Target, the Smr domain of endonuclease MutS2 from Streptococcus thermophilus: LDLRGKRYEEAMQELDAFIDQALLNNMSQVEIIHGIGTGVIRDAVTKYLRRHRHVKNFEYAPQSAGGSGCTIATLG

Starting antibody Fv, numbered sequentially along each chain (H: heavy, L: light, target residues unprefixed): VH: QVQLQQSGPELVKPGASVKMSCKASGYTFTDYLIGWVKQRTGQGLEWIGEINPFRGDAYYNEKFKDKATLTADKSSNTAYMQLSSLTSEDSAVYFCARIYSYSVPAFDYWGQGTTVTVSS VL: DIELTQSPASLSASVGETVTITCRASGNIYGVLAWYQQKQGKSPQLLVYKASTLADGVPSRFSGSGSGTQYSLKINSLQPEDFGSYYCQHDLDWDQWTFGGGTKLEIK

Backbone model:
Amino acid sequence: LDLRGKRYEEAMQELDAFIDQALLNNMSQVEIIHGIGTGVIRDAVTKYLRRHRHVKNFEYAPQSAGGSGCTIATLG
Amino acid sequence: QVQLQQSGPELVKPGASVKMSCKASGYTFTDYLIGWVKQRTGQGLEWIGEINPFRGDAYYNEKFKDKATLTADKSSNTAYMQLSSLTSEDSAVYFCARIYSYSVPAFDYWGQGTTVTVSS
Amino acid sequence: DIELTQSPASLSASVGETVTITCRASGNIYGVLAWYQQKQGKSPQLLVYKASTLADGVPSRFSGSGSGTQYSLKINSLQPEDFGSYYCQHDLDWDQWTFGGGTKLEIK
């Protein structure tokens, strides 16, 4: 999922829909590209994931795969 | 019907600790985070922290990280807050509240509050 | 950190009047704002989330509006049960839920 360049409300609606769809399709891991920017979208994504009952773990991608501009979430 | 039932009032001495409870009913306890809010007499609301009862991880307002400890017991559907090293500044009503949504967070259901009075 | 400034701090009004309470944010909060009502001696109750969405069971005489840094709660045709304190709130700062200072609504 790529959230770069999106407004806050649009980004969070797309994130919520994306995670719901990933769970319905039994995906175990997803990538969320949010960028760094001012940090508003990145921080919002991080708080969403830490609060979600079906997110087992999440971490920034390796530097070679986007670093702190991309979050990898493990679903369960 | 969603309910958060908090433990009764506490009268404690400075330097002591207190542990209060927040028992949830009417919903799946592990599906929602529980937040804790302080209110001193005649004053506004101040967030202390929140706990994810599914994973057990807690997140704190920096002001309270050395004061409050949040835990949850899935088997009894109960969240707990312990306050340590009590002073008169800790005399307040403490609420637990359920966090409504992951993406649009708000506190949709509140406990009745636990009054803590710290007296010398 | 994004602070919330509520105005007025207190307000006197009569049953049947319409009142508006405002909440100004020191930075953009993107419509992620909630309003709570707290009657004296009671816990807060959620009225509005996402700036304008009424919580379940909240009478339609309550309405929220606003965007960016300016938000308001309007109460049409005040009822005796509407008197109390009102708080706005956002959670956009890292590891902090921020409440406004409150507005006390008293019967005239």
């Amino acid at each position: 999922l790529d959230l770069r360049g999106k407004r806050y409300e649009e980004a969070m609606q797309e994130l919520d829909a994306f995670i719901d769809q990933a769970l319905l399709n039994n995906m175990s891991q997803v990538e969320i590209i949010h960028g760094i920017g001012t940090g508003v979208i990145r921080d919002a994504v991080t708080k969403y994931l830490r609060r979600h009952r079906h997110v087992k773990n999440f971490e920034y991608a390796p530097q070679s795969a986007g670093g702190s501009g991309c979050t990898i979430a493990t679903l369960g | 019907q969603v309910q958060l039932q908090q433990s009764g009032p506490e009268l404690v001495k400075p330097g002591a600790s207190v542990k209060m409870s927040c028992k949830a009913s009417g919903y799946t306890f592990t599906d929602y985070l529980i937040g804790w809010v302080k209110q001193r007499t005649g004053q506004g609301l101040e967030w202390i922290g929140e706990i994810n009862p599914f994973r057990g991880d807690a997140y704190y307002n920096e002001k309270f990280k050395d004061k409050a400890t949040l835990t949850a017991d899935k088997s009894s559907n109960t969240a707990y807050m312990q306050l340590s090293s009590l002073t008169s500044e800790d005399s307040a009503v403490y609420f637990c509240a359920r966090i409504y949504s992951y993406s649009v967070p708000a506190f949709d259901y509140w406990g009745q509050g636990t009054t803590v009075t710290v007296s010398s | 950190d994004i602070e919330l400034t509520q105005s007025p701090a207190s307000l006197s009004a009569s049953v049947g009047e319409t009142v508006t309470i405002t909440c100004r944010a020191s930075g953009n909060i993107y419509g992620v704002l909630a309003w709570y009502q707290q009657k004296q001696g009671k816990s807060p109750q959620l009225l509005v989330y996402k700036a304008s969405t009424l919580a379940d069971g909240v009478p339609s005489r309550f309405s929220g509006s606003g965007s960016g840094t300016q938000y308001s709660l309007k109460i049409n045709s005040l009822q005796p049960e509407d008197f109390g304190s009102y708080y706005c709130q956002h959670d956009l700062d890292w590891d902090q839920w921020t409440f406004g200072g409150g507005t006390k609504l008293e019967i005239k």

All structures and binding effects here are computed predictions, not measurements.

## Variant 1: H:L33W and H:Y102N

Introduced into the starting design, our parent, H:L33W and H:Y102N produce a large predicted loss in binding. In the parent, H:L33 in CDR-H1 rests against R51, and H:Y102 in CDR-H3 lies across Y48, R51 and H52, where a target helix runs into a loop. The variant cannot be placed on the target with confidence. Tryptophan may crowd R51, and asparagine may be too short to replace the ring, but the two effects cannot be separated.

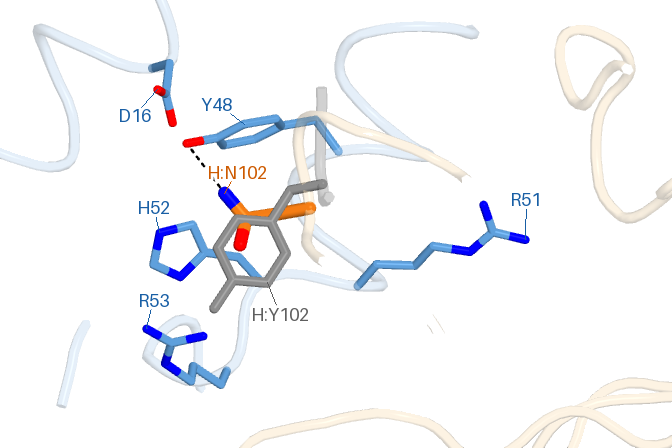
H:Y102N near Y48, R51 and H52, with the old side chain in gray, the new one in orange and target residues in blue. Throughout, dashed lines are the polar contacts of just the one model drawn; the text follows the consensus of the predictions, so the two can differ.

## Variant 2: L:D91W

Once L:D91W is introduced, the Fv is predicted to become a much weaker binder. L:D91 in CDR-L3 forms a salt bridge with R51 and a backbone hydrogen bond to K47. No reliable binding geometry emerges with tryptophan. The likely cause is that R51 loses a countercharge while a bulky ring enters space that suits a small acid.

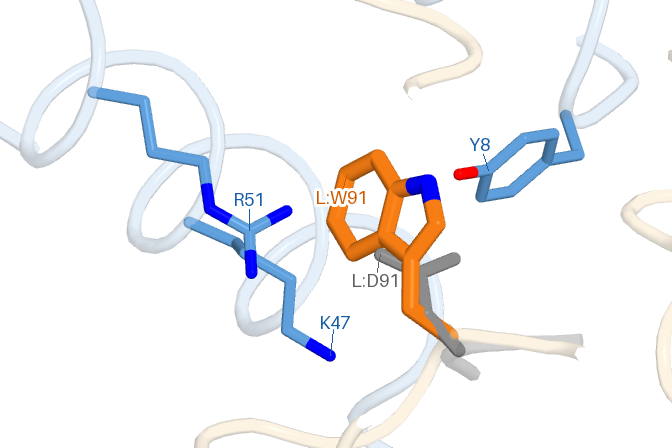
L:D91W with target residues Y8, K47 and R51.

## Variant 3: H:R55V

The prediction logged for H:R55V is a binder likely looser than the parent. H:R55 in CDR-H2 lies against R50 and hydrogen-bonds to the target backbone at R50, H52 and V55. Carbonyls exposed at the end of a helix welcome a long, positively charged donor. Valine has neither the reach nor the donor group, which may explain why its complex is modelled with little certainty.

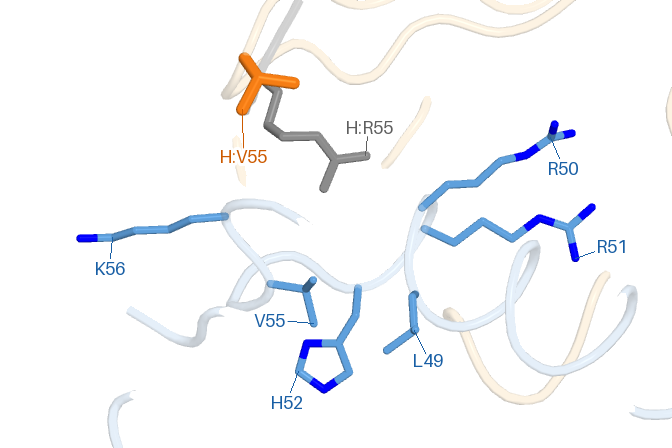
H:R55V beside target residues R50, H52 and V55.

## Variant 4: H:Y59G

One would expect the H:Y59G variant to bind far more weakly than the parent. The ring of H:Y59 in CDR-H2 packs against R50, and without it the position of the Fv on the target is uncertain. Aromatic faces pair well with arginine, so glycine probably removes a useful support for R50 and may also loosen the binder's own backbone.

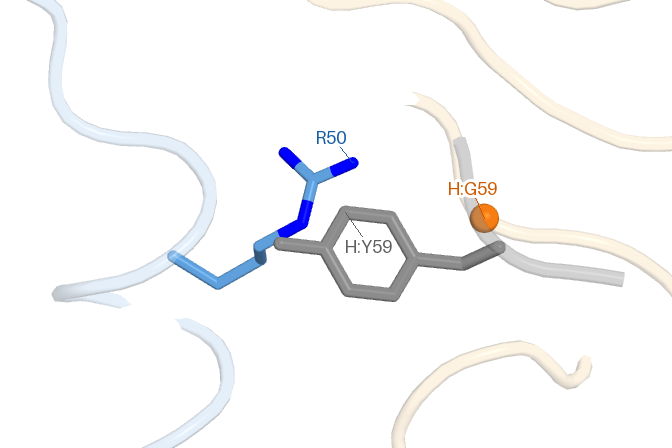
H:Y59G with target residue R50.

## Variant 5: L:D91K and L:D95R

For the variant carrying L:D91K and L:D95R, the interface is predicted to bind much worse. These CDR-L3 aspartates form salt bridges in the parent, L:D91 with R51 and L:D95 with R50. Reversing their charges leaves no trustworthy model of the complex. Repulsion from the basic helix is the natural inference, though the share of each mutation is unknown.

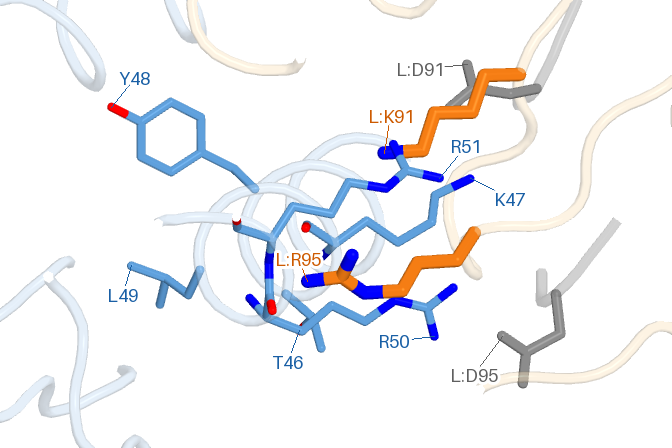
L:D91K and L:D95R, laid onto the parent's pose, near K47, R50 and R51.

## Variant 6: H:Y102E and L:W94E

Together, H:Y102E and L:W94E produce essentially no net change in predicted binding. H:E102 keeps the tyrosine's packing against Y48, R51 and H52, so a ring is not strictly required here. In CDR-L3, L:W94 rests on D43 and T46, whereas L:E94 puts a negative charge close to the acidic D43. A favorable charge near R51 may offset that repulsion, or both changes may be minor. The parent stays.

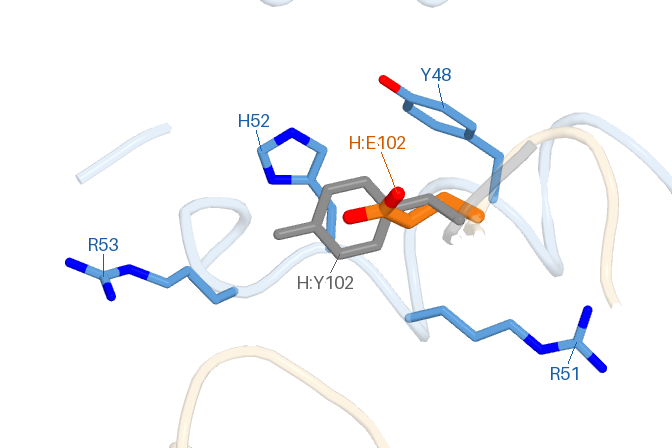
H:Y102E among Y48, R51, H52 and R53.

## Variant 7: L:W94L

With L:W94L, the Fv becomes a tighter binder in the prediction. Leucine keeps the packing on D43 and T46 and extends it to K47, while L:L92 gains a backbone hydrogen bond to K47. A smaller nonpolar side chain may let CDR-L3 settle more closely against the helix. This apparently outweighs losses at R50, which gives up its salt bridge with H:E50 and its packing against H:R55. This variant becomes the parent.

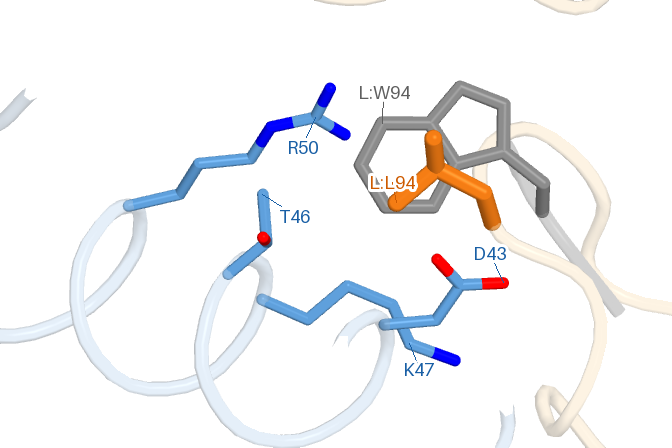
L:W94L with D43, T46, K47 and R50.

## Variant 8: H:R55K

The computed result for H:R55K is a binder likely on par with the parent. Lysine preserves the hydrogen bonds to the target backbone at R50, H52 and V55 and adds one at L49. The extra bond brings no evident benefit, suggesting that either long cation can serve this cluster of carbonyls. The mutation is not kept.

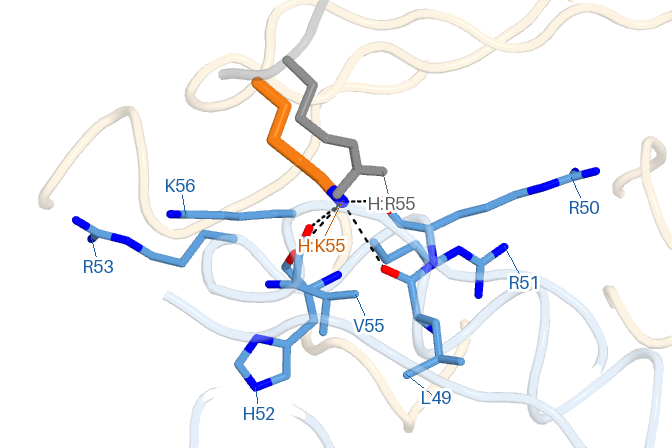
H:R55K beside target residues L49, R50, H52 and V55.

## Variant 9: H:N52Q and H:R55K

One would expect the variant combining H:N52Q and H:R55K to bind more tightly than the parent. In CDR-H2, H:N52 hydrogen-bonds to the backbone of R50. The longer H:Q52 bonds to the backbone of R51 instead and packs against R51 and R53, while H:K55 maintains the arginine's hydrogen bonds. Elsewhere, H:T30 gains a hydrogen bond to R53, H:Y102 gains one to the R53 backbone, and H:S103 meets M12.

Because H:R55K alone makes little difference on the same parent, the gain probably comes from glutamine's reach, perhaps helped by the lysine beside it. Both mutations carry forward.

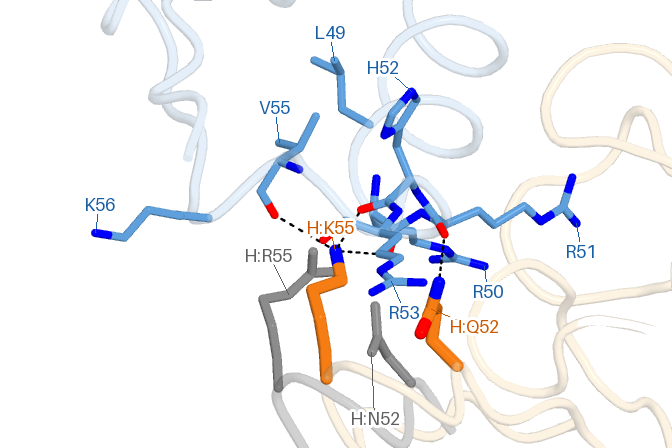
H:N52Q and H:R55K along target residues R50, R51, H52 and R53.

## Variant 10: H:K55R and L:L92D

With H:K55R and L:L92D, the modelled interface binds far worse. The restored arginine makes the same backbone hydrogen bonds as the lysine. In CDR-L3, L:D92 keeps the backbone bond to K47 but loses the leucine's packing on Y8. Also gone are the salt bridge from L:K50 to E9, the bond from H:Y102 to R53 and the contact of H:S103 with M12, although H:E50 regains R50 and H:P105 meets R51.

Since arginine and lysine appear interchangeable in variant 8, the likelier cause is a charge replacing a nonpolar contact with Y8. Arginine is not tested separately alongside H:Q52, however, so it may contribute.

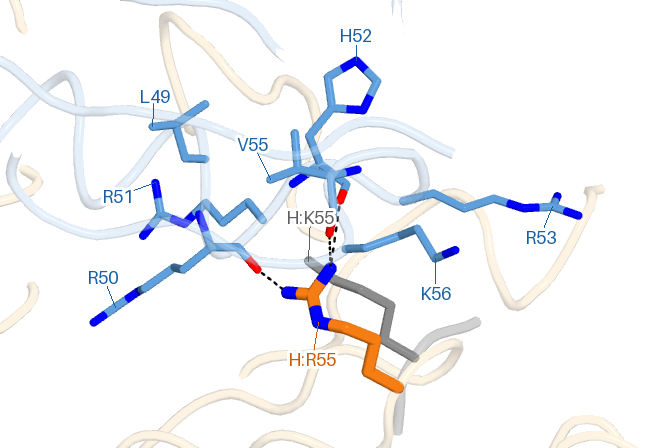
H:K55R near target residues R50, H52 and V55.

## Variant 11: H:A106V and L:L92I

Introducing H:A106V and L:L92I produces a predicted gain in binding. Position H:106 in CDR-H3 makes no lasting contact with the target as either alanine or valine. L:I92, like leucine, packs on Y8 and keeps the backbone bond to K47. The new contacts appear elsewhere in CDR-H3, with H:S103 against D16 and H:P105 against R51. Either β-branched residue might subtly reshape the loops, but the contacts do not reveal which mutation matters. Both enter the parent.

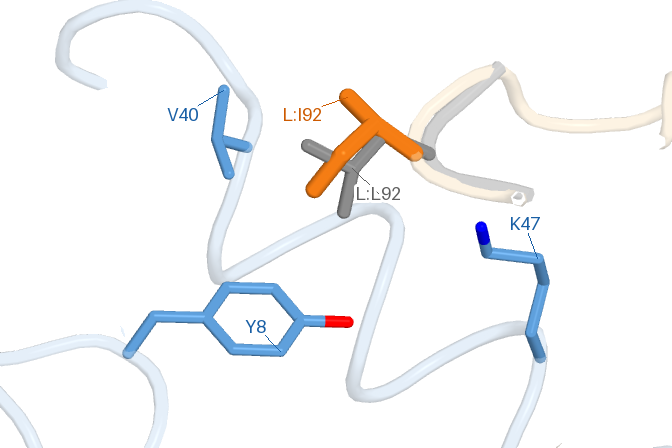
L:L92I with Y8, V40 and K47.

## Variant 12: H:K55Y and H:P105Y

Once H:K55Y and H:P105Y are in place, the Fv is expected to be a much weaker binder. H:Y55 packs on R53 and hydrogen-bonds to its backbone, abandoning the lysine's bonds to target R50, H52 and V55. H:Y105 still lies against R51, as the proline does, but H:S103 loses D16. Removing the cation from the carbonyl cluster and removing proline's restraint on CDR-H3 are both plausible costs, and this pair does not distinguish them.

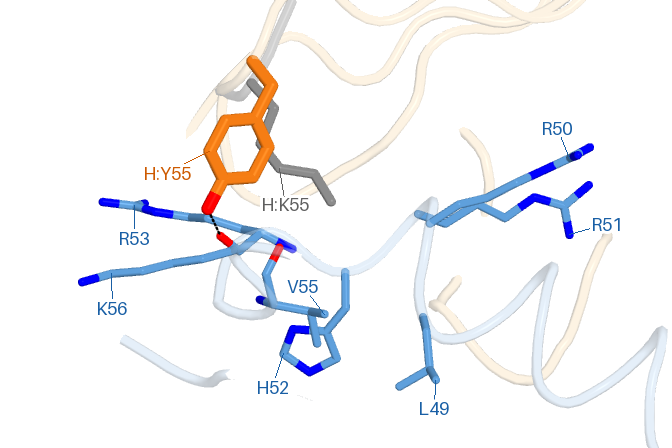
H:K55Y beside target residues R50, H52, R53 and V55.

## Variant 13: L:L94M

For L:L94M, the prediction is binding roughly level with the parent. Methionine reproduces the leucine's packing on D43, T46 and K47, along with the backbone hydrogen bond to R50 that the parent now has. The site seems to accept a medium-sized nonpolar side chain whether branched or not. Leucine stays.

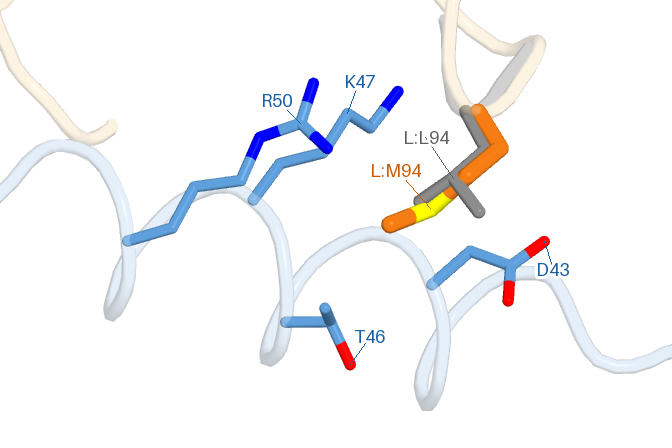
L:L94M with D43, T46, K47 and R50.

## Variant 14: H:F54L and L:Y30N

Compared with the parent, one would expect H:F54L with L:Y30N to bind more weakly. In CDR-H2, leucine still packs on R53 as phenylalanine does, but H:T30 loses its hydrogen bond to R53 and H:Q52 its packing on R51. In CDR-L1, L:Y30 spans Y8 and V40, whereas asparagine reaches only Y8, and L:I92 picks up the V40 contact. Each mutation trades an aromatic face for a smaller surface, so either or both could account for the loss.

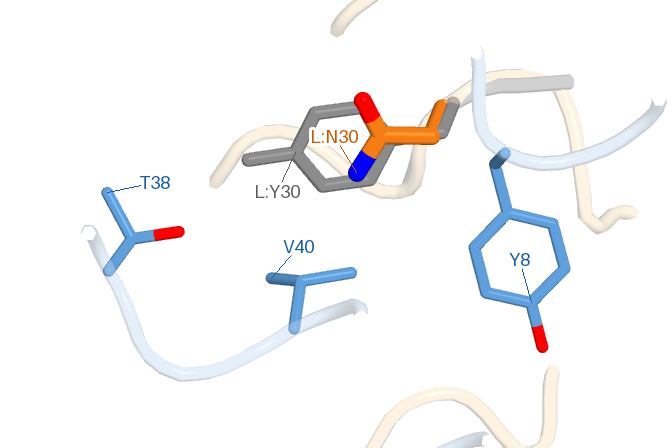
L:Y30N near Y8, T38 and V40.

## Variant 15: H:T28V

For the H:T28V variant, the interface is predicted to bind about as well as the parent's. H:T28 in CDR-H1 only grazes R53, and the similarly shaped valine does the same. Exchanging a hydroxyl for a methyl probably matters little this far out on the rim. The parent is unchanged.

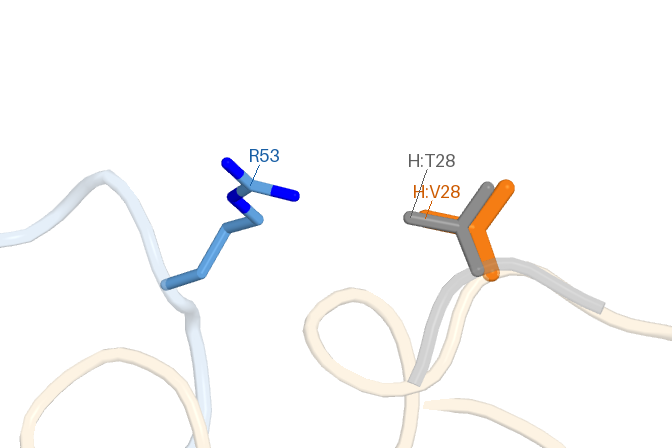
H:T28V with target residue R53.

## Variant 16: H:P105T

Introduced into the parent, H:P105T produces a loss in predicted binding. Threonine packs on R51 as proline does, but H:S103 loses its contact with D16. The same contact disappears in variant 12, which also replaces this proline. Its ring may therefore hold CDR-H3 in a useful shape, something that contact with R51 alone does not supply.

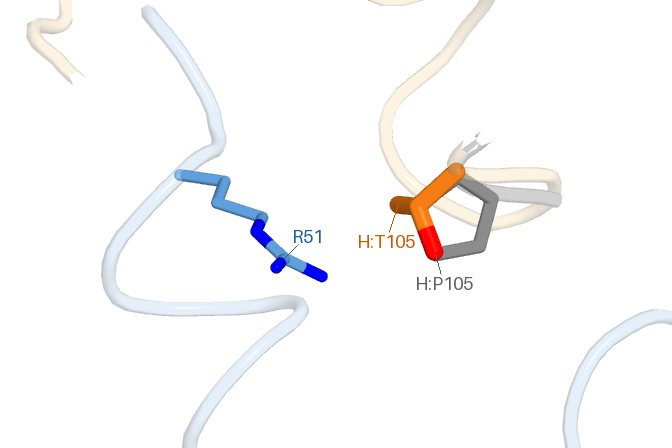
H:P105T with target residue R51.

## The resulting design

The best design is variant 11, which carries H:N52Q, H:R55K, H:A106V, L:L92I and L:W94L. Its interface is modelled with confidence, and it is predicted to bind far better than the starting Fv.

Its sequence: VH: QVQLQQSGPELVKPGASVKMSCKASGYTFTDYLIGWVKQRTGQGLEWIGEIQPFKGDAYYNEKFKDKATLTADKSSNTAYMQLSSLTSEDSAVYFCARIYSYSVPVFDYWGQGTTVTVSS VL: DIELTQSPASLSASVGETVTITCRASGNIYGVLAWYQQKQGKSPQLLVYKASTLADGVPSRFSGSGSGTQYSLKINSLQPEDFGSYYCQHDIDLDQWTFGGGTKLEIK

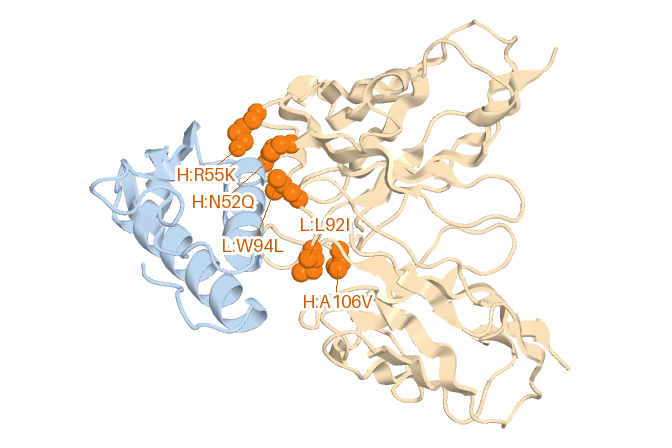
The whole final complex, with the target in pale blue, the binder in pale orange and side chains that differ from the start as orange spheres.

## What the target wants

The predictions favor a binder built around the basic stretch from K47 to R53. Acids at L:91 and H:50 pair with R51, and one at L:95 pairs with R50, which also rests on the tyrosine at H:59. The backbone where the helix ends is best served by long donors: lysine or arginine at H:55, and glutamine at H:52, whose benefit is seen alongside the lysine.

Along the helix at D43, T46 and K47, the predictions favor leucine or methionine over tryptophan at L:94. Proline at H:105 appears to position CDR-H3. Evidence from paired mutations, which is less certain, supports an aliphatic residue at L:92 against Y8, aromatics at L:30 and H:54, leucine at H:33, and tyrosine or possibly glutamate at H:102.

The changes to avoid, on these predictions, are bulk at L:91, positive charge in place of the CDR-L3 acids, loss of the H:59 ring or the H:105 proline, an uncharged residue at H:55, and probably an acid at L:92.